# Antibody Fv designs against a cupin type-2 domain-containing protein from candidate division MSBL1

Target sequence: MTNENDWIKGEGYRKKVLYDEGDLSSEGVRIQYVEVDAGDRVSPHYHKAQTEVYNVQRGKAILGIDDVDYEVEKGDTLICKSGQVHYVINDFSEKFRLLVVKTNYKEGDSYWEVE

Starting Fv (heavy chain H: and light chain L:, each numbered sequentially): VH: EVQLVESGGGLVQPGGSLRLSCAASGFTVRTSYIHWVRKAPGKGLEWVARIFHRFGITRYADSVKGRFTISADTSKNTAYLQMNSLRAEDTAVYYCSRPGGDGPLLLGYWGQGTLVTVSS VL: DIQMTQSPSSLSASVGDRVTITCRASQDIDDDLAWYQEKPGKAPKLLIYSADTLESGVPSRFSGSRSGTDFTLTISSLQPEDFATYYCQQYDSELITFGQGTKVEIK

Structure prediction before any mutation:
Amino acid sequence: MTNENDWIKGEGYRKKVLYDEGDLSSEGVRIQYVEVDAGDRVSPHYHKAQTEVYNVQRGKAILGIDDVDYEVEKGDTLICKSGQVHYVINDFSEKFRLLVVKTNYKEGDSYWEVE
Amino acid sequence: EVQLVESGGGLVQPGGSLRLSCAASGFTVRTSYIHWVRKAPGKGLEWVARIFHRFGITRYADSVKGRFTISADTSKNTAYLQMNSLRAEDTAVYYCSRPGGDGPLLLGYWGQGTLVTVSS
Amino acid sequence: DIQMTQSPSSLSASVGDRVTITCRASQDIDDDLAWYQEKPGKAPKLLIYSADTLESGVPSRFSGSRSGTDFTLTISSLQPEDFATYYCQQYDSELITFGQGTKVEIK
């Protein structure tokens, strides 16, 4: 059960850090949840250093990685390597939740393409 | 294989208009970035515009802002550059390009170019 | 806008020569620097990105380096097919910009 006060809001999503570098005894590694509410979307962005592994915990969404839209659902696992442009579109009826494992994590390593 | 083919170049008078086309194959324009880059005679490369159709995102160089419009028709898998109020300095070979997979701003695939000449 | 200043504007060289081209950014751009090769009548070709990473299929005689805001493209032993114009490009800003180009000519 997640504590609402531990969530950090972004544009079209929220995230909760579950384990950080200190917890994992490994620099550049972070584990977090990301949630996207029904009707919300996360704009295209990419990382110059970070790689992300996703596991879908709840709901469905379109998860775009580079030039491919993946329709994902609970249990699916995907990887987004550094340099790959990605986005989330939740045009489905329930909240979408990802477990995200980041490697080569670096603060400020998100480059956004917004309107 | 990824291919980009530009067309629509030609001779036009100053103040005129011209529409360039970038026909894509081997990938989907809808979910890709498409850029236009030009090279004027005796000059270097100049980035002109980009589009990310999936999110309706466009960007323009200051030199063309307000005069050029980038767009796409996903049913034809084609991007366009509408050029209005053309000037002599817009004379160039125009290339369309897409990223190679290391972010949206690295231009890994290019078409052959189409020549636009703005002359009275 | 971030200005990219290349030097030299042109050079003459012989097959087998070591060629060095420099590019200076008007501000810190981290490693967000690419090099392109353009031959007459052909589209530009991406050679190097992230300042020093070779694009797939690019010969190992090409290399890139960075010192602060100064970037260098080196061709260790010039080949006949390397006579071309070379451009640097920054991609630290969403408004990407190119250097003016360096023309490498046969001597």

All structures and outcomes below were computed with a structure prediction model rather than measured, and real binding may differ.

## Design 1: H:I34M and L:E94Q

With H:I34M and L:E94Q, the modelled interaction grew stronger than in the starting Fv, and this design became the baseline. In CDR-L3, L:E94 had placed a negative charge beside target E113, whereas the neutral glutamine hydrogen-bonded to the backbone of target W112. Relief of that repulsion probably helped. Neither residue at H:34 made steady contact, but the two mutations were not tested apart.

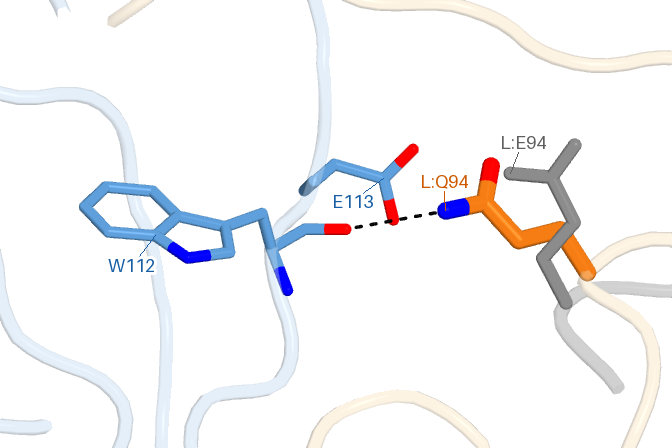
L:E94Q near target W112 and E113, with the old side chain gray, the new one orange and target residues blue. Dashes in these pictures mark polar contacts in a single prediction; the text counts only contacts that most of the models share.

## Design 2: H:Y33L and H:G56P

H:Y33L with H:G56P sent computed binding sharply down. The CDR-H1 tyrosine had rested against target V85 and E113, but leucine made no steady contact, nor did the proline in CDR-H2. The pose shifted, breaking the bonds from H:R59 to target E113 and V114 and from H:G103 to target G83. Either the lost ring or a backbone constrained by proline could have been responsible.

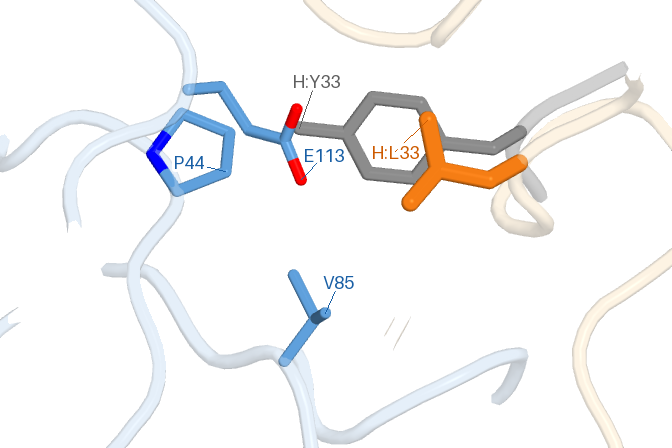
H:Y33L with target P44, V85 and E113.

## Design 3: H:R30K, H:S32D and H:F55P

Combining H:R30K, H:S32D and H:F55P made the modelled interaction far weaker, with no reliable placement of the antibody. In the baseline, H:R30 formed a salt bridge with target D69, H:S32 grazed target D67, and H:F55 in CDR-H2 lay across target R41, V42, S43, P44, Y87 and I89. Proline probably could not cover that broad patch, and the new aspartate may have repelled D67.

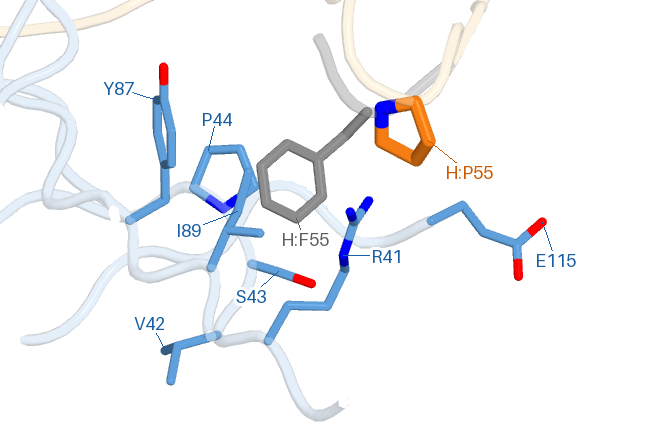
H:F55P laid onto the baseline pose, with target R41 to P44, Y87, I89 and E115.

## Design 4: H:Y33W, H:R54K and H:I57L

After H:Y33W, H:R54K and H:I57L, computed binding fell steeply and the pose was uncertain. H:R54 had paired with target D69 while lying against Y87 and I89, and H:I57 had contacted target P44, E113 and E115. Together with the larger ring at H:33, these chemically conservative mutations may have spoiled a close fit.

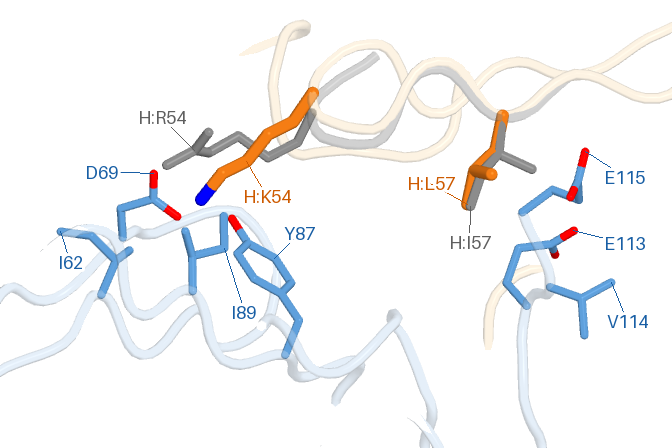
H:R54K and H:I57L laid onto the baseline pose, with target D69, Y87, I89, E113 and neighbours.

## Design 5: H:R50L and H:R54G

H:R50L and H:R54G greatly weakened the modelled interaction and left no dependable pose. These CDR-H2 arginines had formed salt bridges with target E113 and D69, respectively. Losing both charge pairs probably outweighed any relief from moving the H:R54 charge away from target R41.

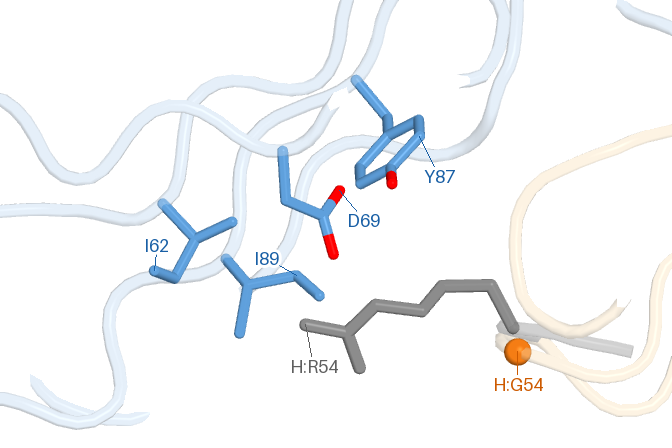
H:R54G with target I62, D69, Y87 and I89.

## Design 6: H:D102K and L:L95R

On introducing H:D102K and L:L95R, computed binding went up, and both were carried into a new baseline. H:102 in CDR-H3 only brushed target G83 before and after, and L:95 in CDR-L3 never made steady contact, so their own contacts did not explain the gain. Neighbouring L:Q94, however, gained contact with target E113 and a hydrogen bond to the V114 backbone. The added positive charge may also have suited this acidic surface.

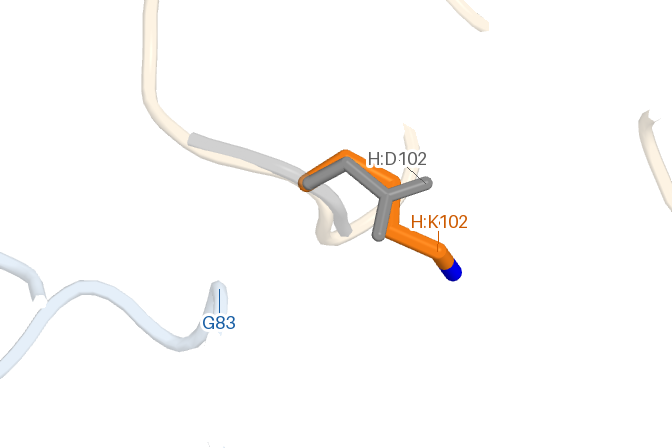
H:D102K beside target G83.

## Design 7: H:F55I and H:R98G

The pair H:F55I and H:R98G lowered computed binding drastically, and the complex could not be modelled with confidence. Isoleucine kept H:55 hydrophobic but lacked the flat ring that had covered the patch around target P44 and Y87. Glycine removed the CDR-H3 arginine that had paired with target D67. Either loss could have mattered.

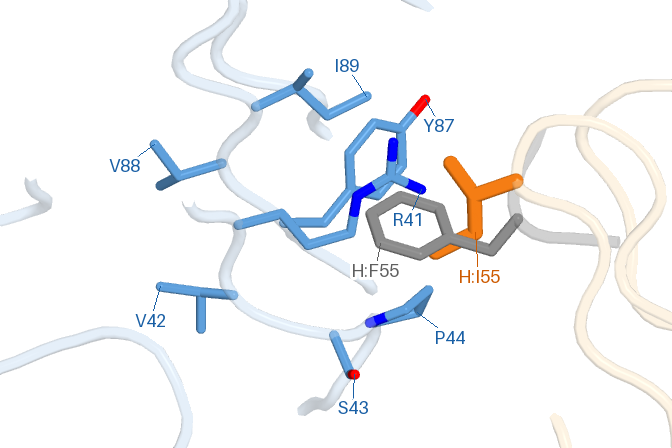
H:F55I with target R41 to P44 and Y87 to I89.

## Design 8: H:T28Y, H:Y33M and H:G101Y

H:T28Y, H:Y33M and H:G101Y gave a weaker modelled interaction. H:Y101 lay against target D66 and D67 and hydrogen-bonded to the latter, while H:Y28 made no steady contact. H:M33 still touched target E113 but lost the tyrosine's hydrogen bond to it and its contact with V85. L:Q94 also lost its E113 and V114 contacts. The gains, including H:I57 reaching target V114, apparently did not compensate.

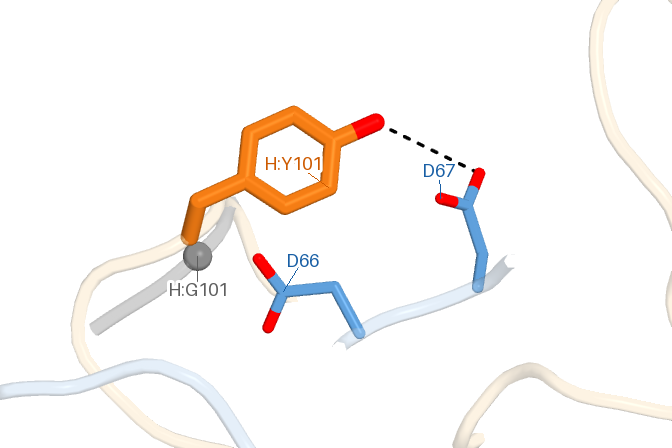
H:G101Y with target D66 and D67.

## Design 9: H:F55W and L:Q94I

Under H:F55W and L:Q94I, computed binding went down. Tryptophan covered the same target residues as phenylalanine. Isoleucine touched target E115, but its nonpolar side chain could not replace the glutamine's hydrogen bonds to the target W112 and V114 backbone. That loss was the more visible explanation, although a cost from the larger ring was not excluded.

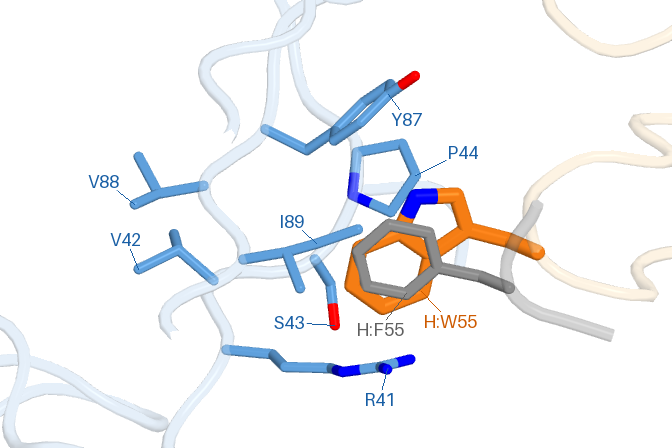
H:F55W with target R41 to P44 and Y87 to I89.

## Design 10: H:S32T, H:R59K and L:D32L

With H:S32T, H:R59K and L:D32L, the modelled interaction became much weaker. H:T32 grazed target D67 as serine had. H:K59 kept the hydrogen bond to the target V114 backbone but lost arginine's salt bridges with E113 and E115, perhaps because a single amine cannot span partners as a guanidinium group can. In CDR-L1, leucine gave up the salt bridge with target K48, although L:D31 formed one instead. L:Q94 lost its E113 and V114 contacts.

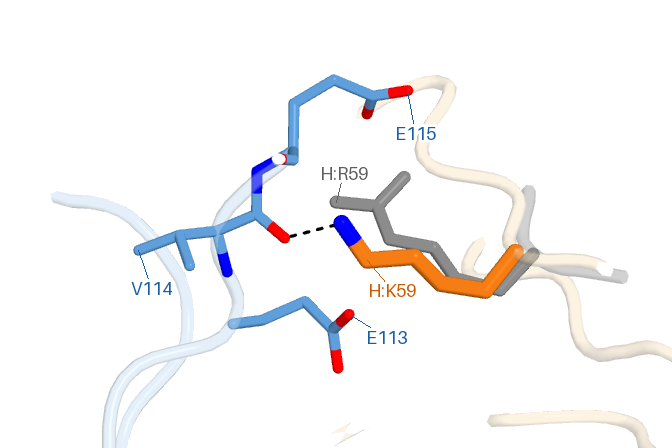
H:R59K with target E113, V114 and E115.

## Design 11: H:F27W, H:T28S and H:F55E

H:F27W, H:T28S and H:F55E produced a large drop in computed binding. Both CDR-H1 positions stayed in marginal contact with target D67. H:E55 formed a salt bridge with target R41, but of the remaining patch it kept only P44, which H:I57 no longer contacted. One charge pair seemed a poor substitute for broad aromatic packing.

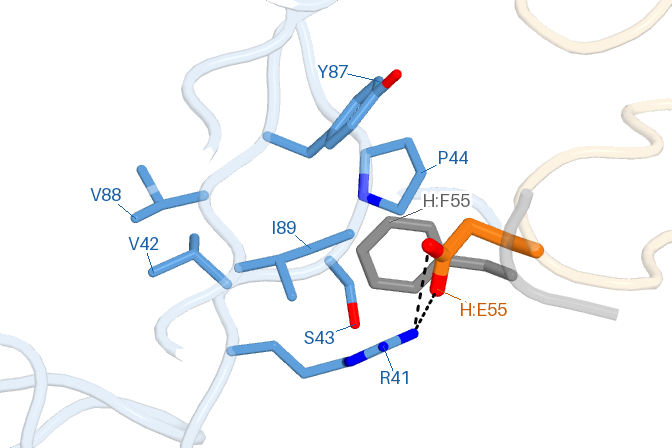
H:F55E with target R41 to P44 and Y87 to I89.

## Design 12: H:T28L, H:Y33F and L:D32N

When H:T28L, H:Y33F and L:D32N were combined, the modelled interaction weakened. H:28 remained peripheral. H:F33 preserved the packing on target V85 and E113 but had no hydroxyl to bond with E113, and L:N32 reduced the salt bridge with target K48 to a hydrogen bond. H:I57 also lost target P44, H:R59 its salt bridge with E113, and L:Q94 its E113 contact.

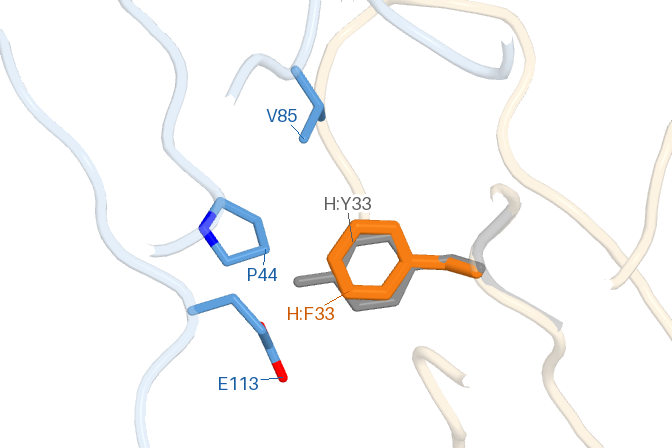
H:Y33F with target P44, V85 and E113.

## Design 13: H:Y33K, H:F52I and L:Q94N

Following H:Y33K, H:F52I and L:Q94N, computed binding plunged and no trustworthy pose emerged. Two rings were removed, one from target V85 and E113 and the other, H:F52 in CDR-H2, from target P44 and Y87. The shorter asparagine may also have fallen short of the target backbone that L:Q94 had reached.

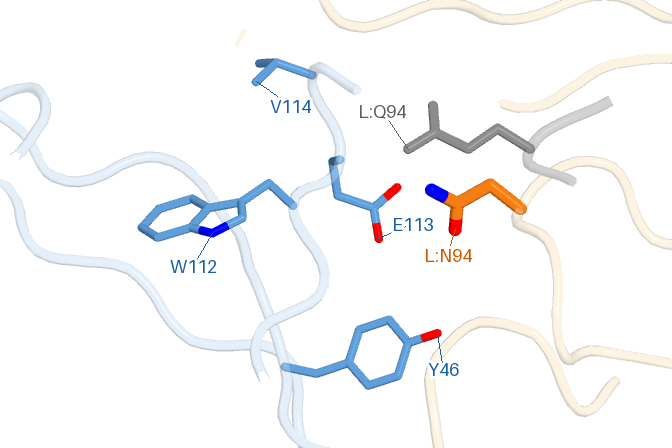
L:Q94N with target Y46, W112, E113 and V114.

## Design 14: H:Y33F and L:D32L

H:Y33F together with L:D32L left the modelled interaction far weaker. H:F33 again kept its packing without the hydrogen bond, and the same neighbouring contacts disappeared as in design 12. L:L32 only skimmed target K48 and Y111, while L:D31 took over the salt bridge. The steeper fall than in design 12 suggested that K48 favored a polar partner at L:32, although those designs also differed at H:28.

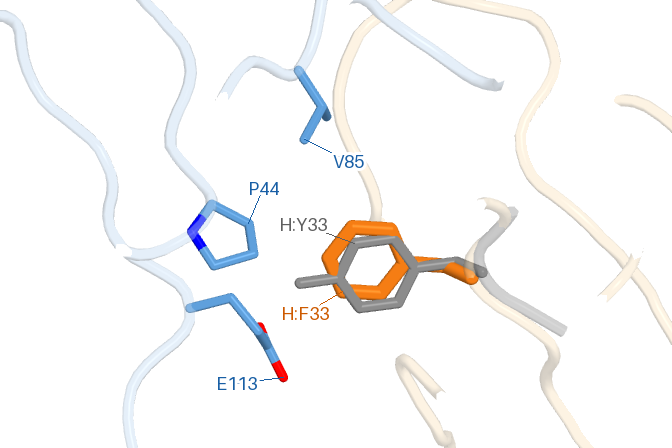
H:Y33F with target P44, V85 and E113.

## Design 15: H:R59K and H:R98S

For H:R59K with H:R98S, computed binding went far down. Lysine again failed to keep the salt bridges with target E113 and E115, and serine abandoned the one with target D67. L:Q94 lost its E113 and V114 contacts as well. A new hydrogen bond from the H:T28 backbone to D67 apparently could not offset these losses.

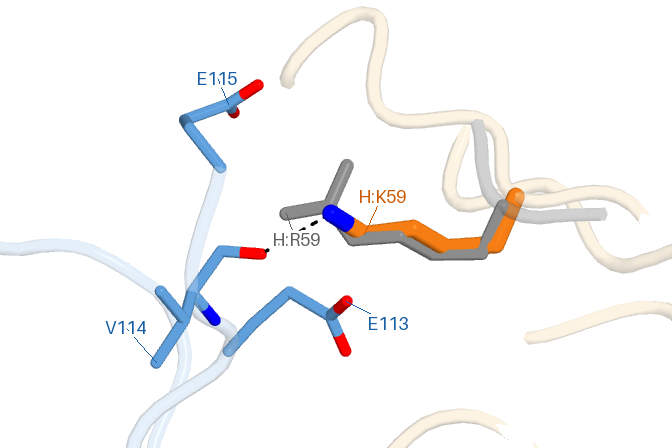
H:R59K with target E113, V114 and E115.

## Design 16: H:S32A and H:G101V

H:S32A and H:G101V left computed binding essentially unchanged, and the baseline was kept. Alanine brushed target D67 as serine had, and valine retained glycine's light contacts with target G83 and Q84, though not D66. Both positions appeared to lie at the rim, with room for small nonpolar side chains.

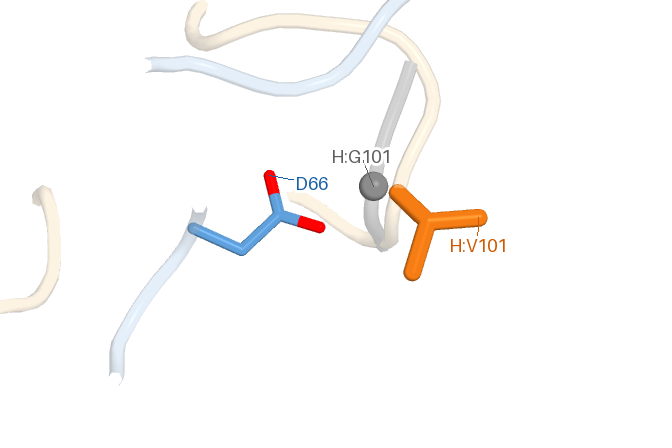
H:G101V near target D66.

## Design 17: H:Y33F, H:G56D and H:L105Y

With H:Y33F, H:G56D and H:L105Y, the modelled interaction got stronger, and all three were kept. In CDR-H3, H:L105 had made no steady contact, whereas tyrosine lay against target Y46 and E113 and hydrogen-bonded to E113. This plausibly replaced the bond lost at H:33, where phenylalanine retained the packing, though no mutation was tested alone. H:56 stayed without steady contact. The L:D92 backbone gained a hydrogen bond to target K48, while L:Q94 lost its W112 bond and E113 contact.

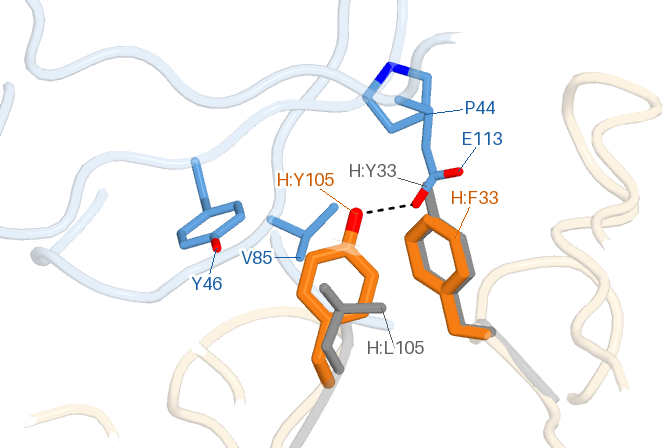
H:Y33F and H:L105Y with target P44, Y46, V85 and E113.

## Final design and target preferences

Design 17 was the best overall, with a confidently modelled interface and computed binding far above that of the starting Fv. It carried H:Y33F, H:I34M, H:G56D, H:D102K, H:L105Y, L:E94Q and L:L95R.

Final sequence: VH: EVQLVESGGGLVQPGGSLRLSCAASGFTVRTSFMHWVRKAPGKGLEWVARIFHRFDITRYADSVKGRFTISADTSKNTAYLQMNSLRAEDTAVYYCSRPGGKGPYLLGYWGQGTLVTVSS VL: DIQMTQSPSSLSASVGDRVTITCRASQDIDDDLAWYQEKPGKAPKLLIYSADTLESGVPSRFSGSRSGTDFTLTISSLQPEDFATYYCQQYDSQRITFGQGTKVEIK

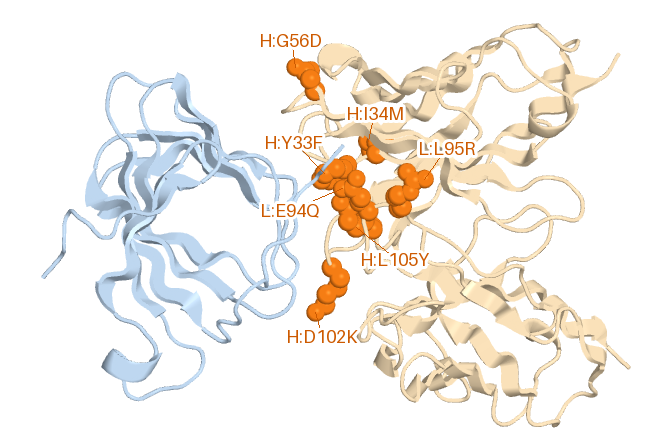
The final complex, with the target pale blue, the Fv pale orange and side chains that differ from the start as orange spheres.

The predictions favored aromatic rings on the target's exposed nonpolar surface: H:F55 and H:F52 around P44 and Y87, tyrosine or phenylalanine at H:33 against V85, and H:Y105 against Y46 and E113. H:I57 and H:P104 completed this packing. The target's acidic residues were best met by arginines, with H:R50 and H:R59 at E113 and E115, and H:R54 at D69. Target K48 was matched by L:D32 and L:D92, and the target backbone near V114 by a neutral glutamine at L:94.

Although mutations were always tested in combination, the predictions argued against removing the rings at H:33, H:52 or H:55, and against replacing the interface arginines or H:R98, even with lysine at H:54 or H:59. They also disfavored leucine at L:32 and a negative charge at L:94 beside target E113.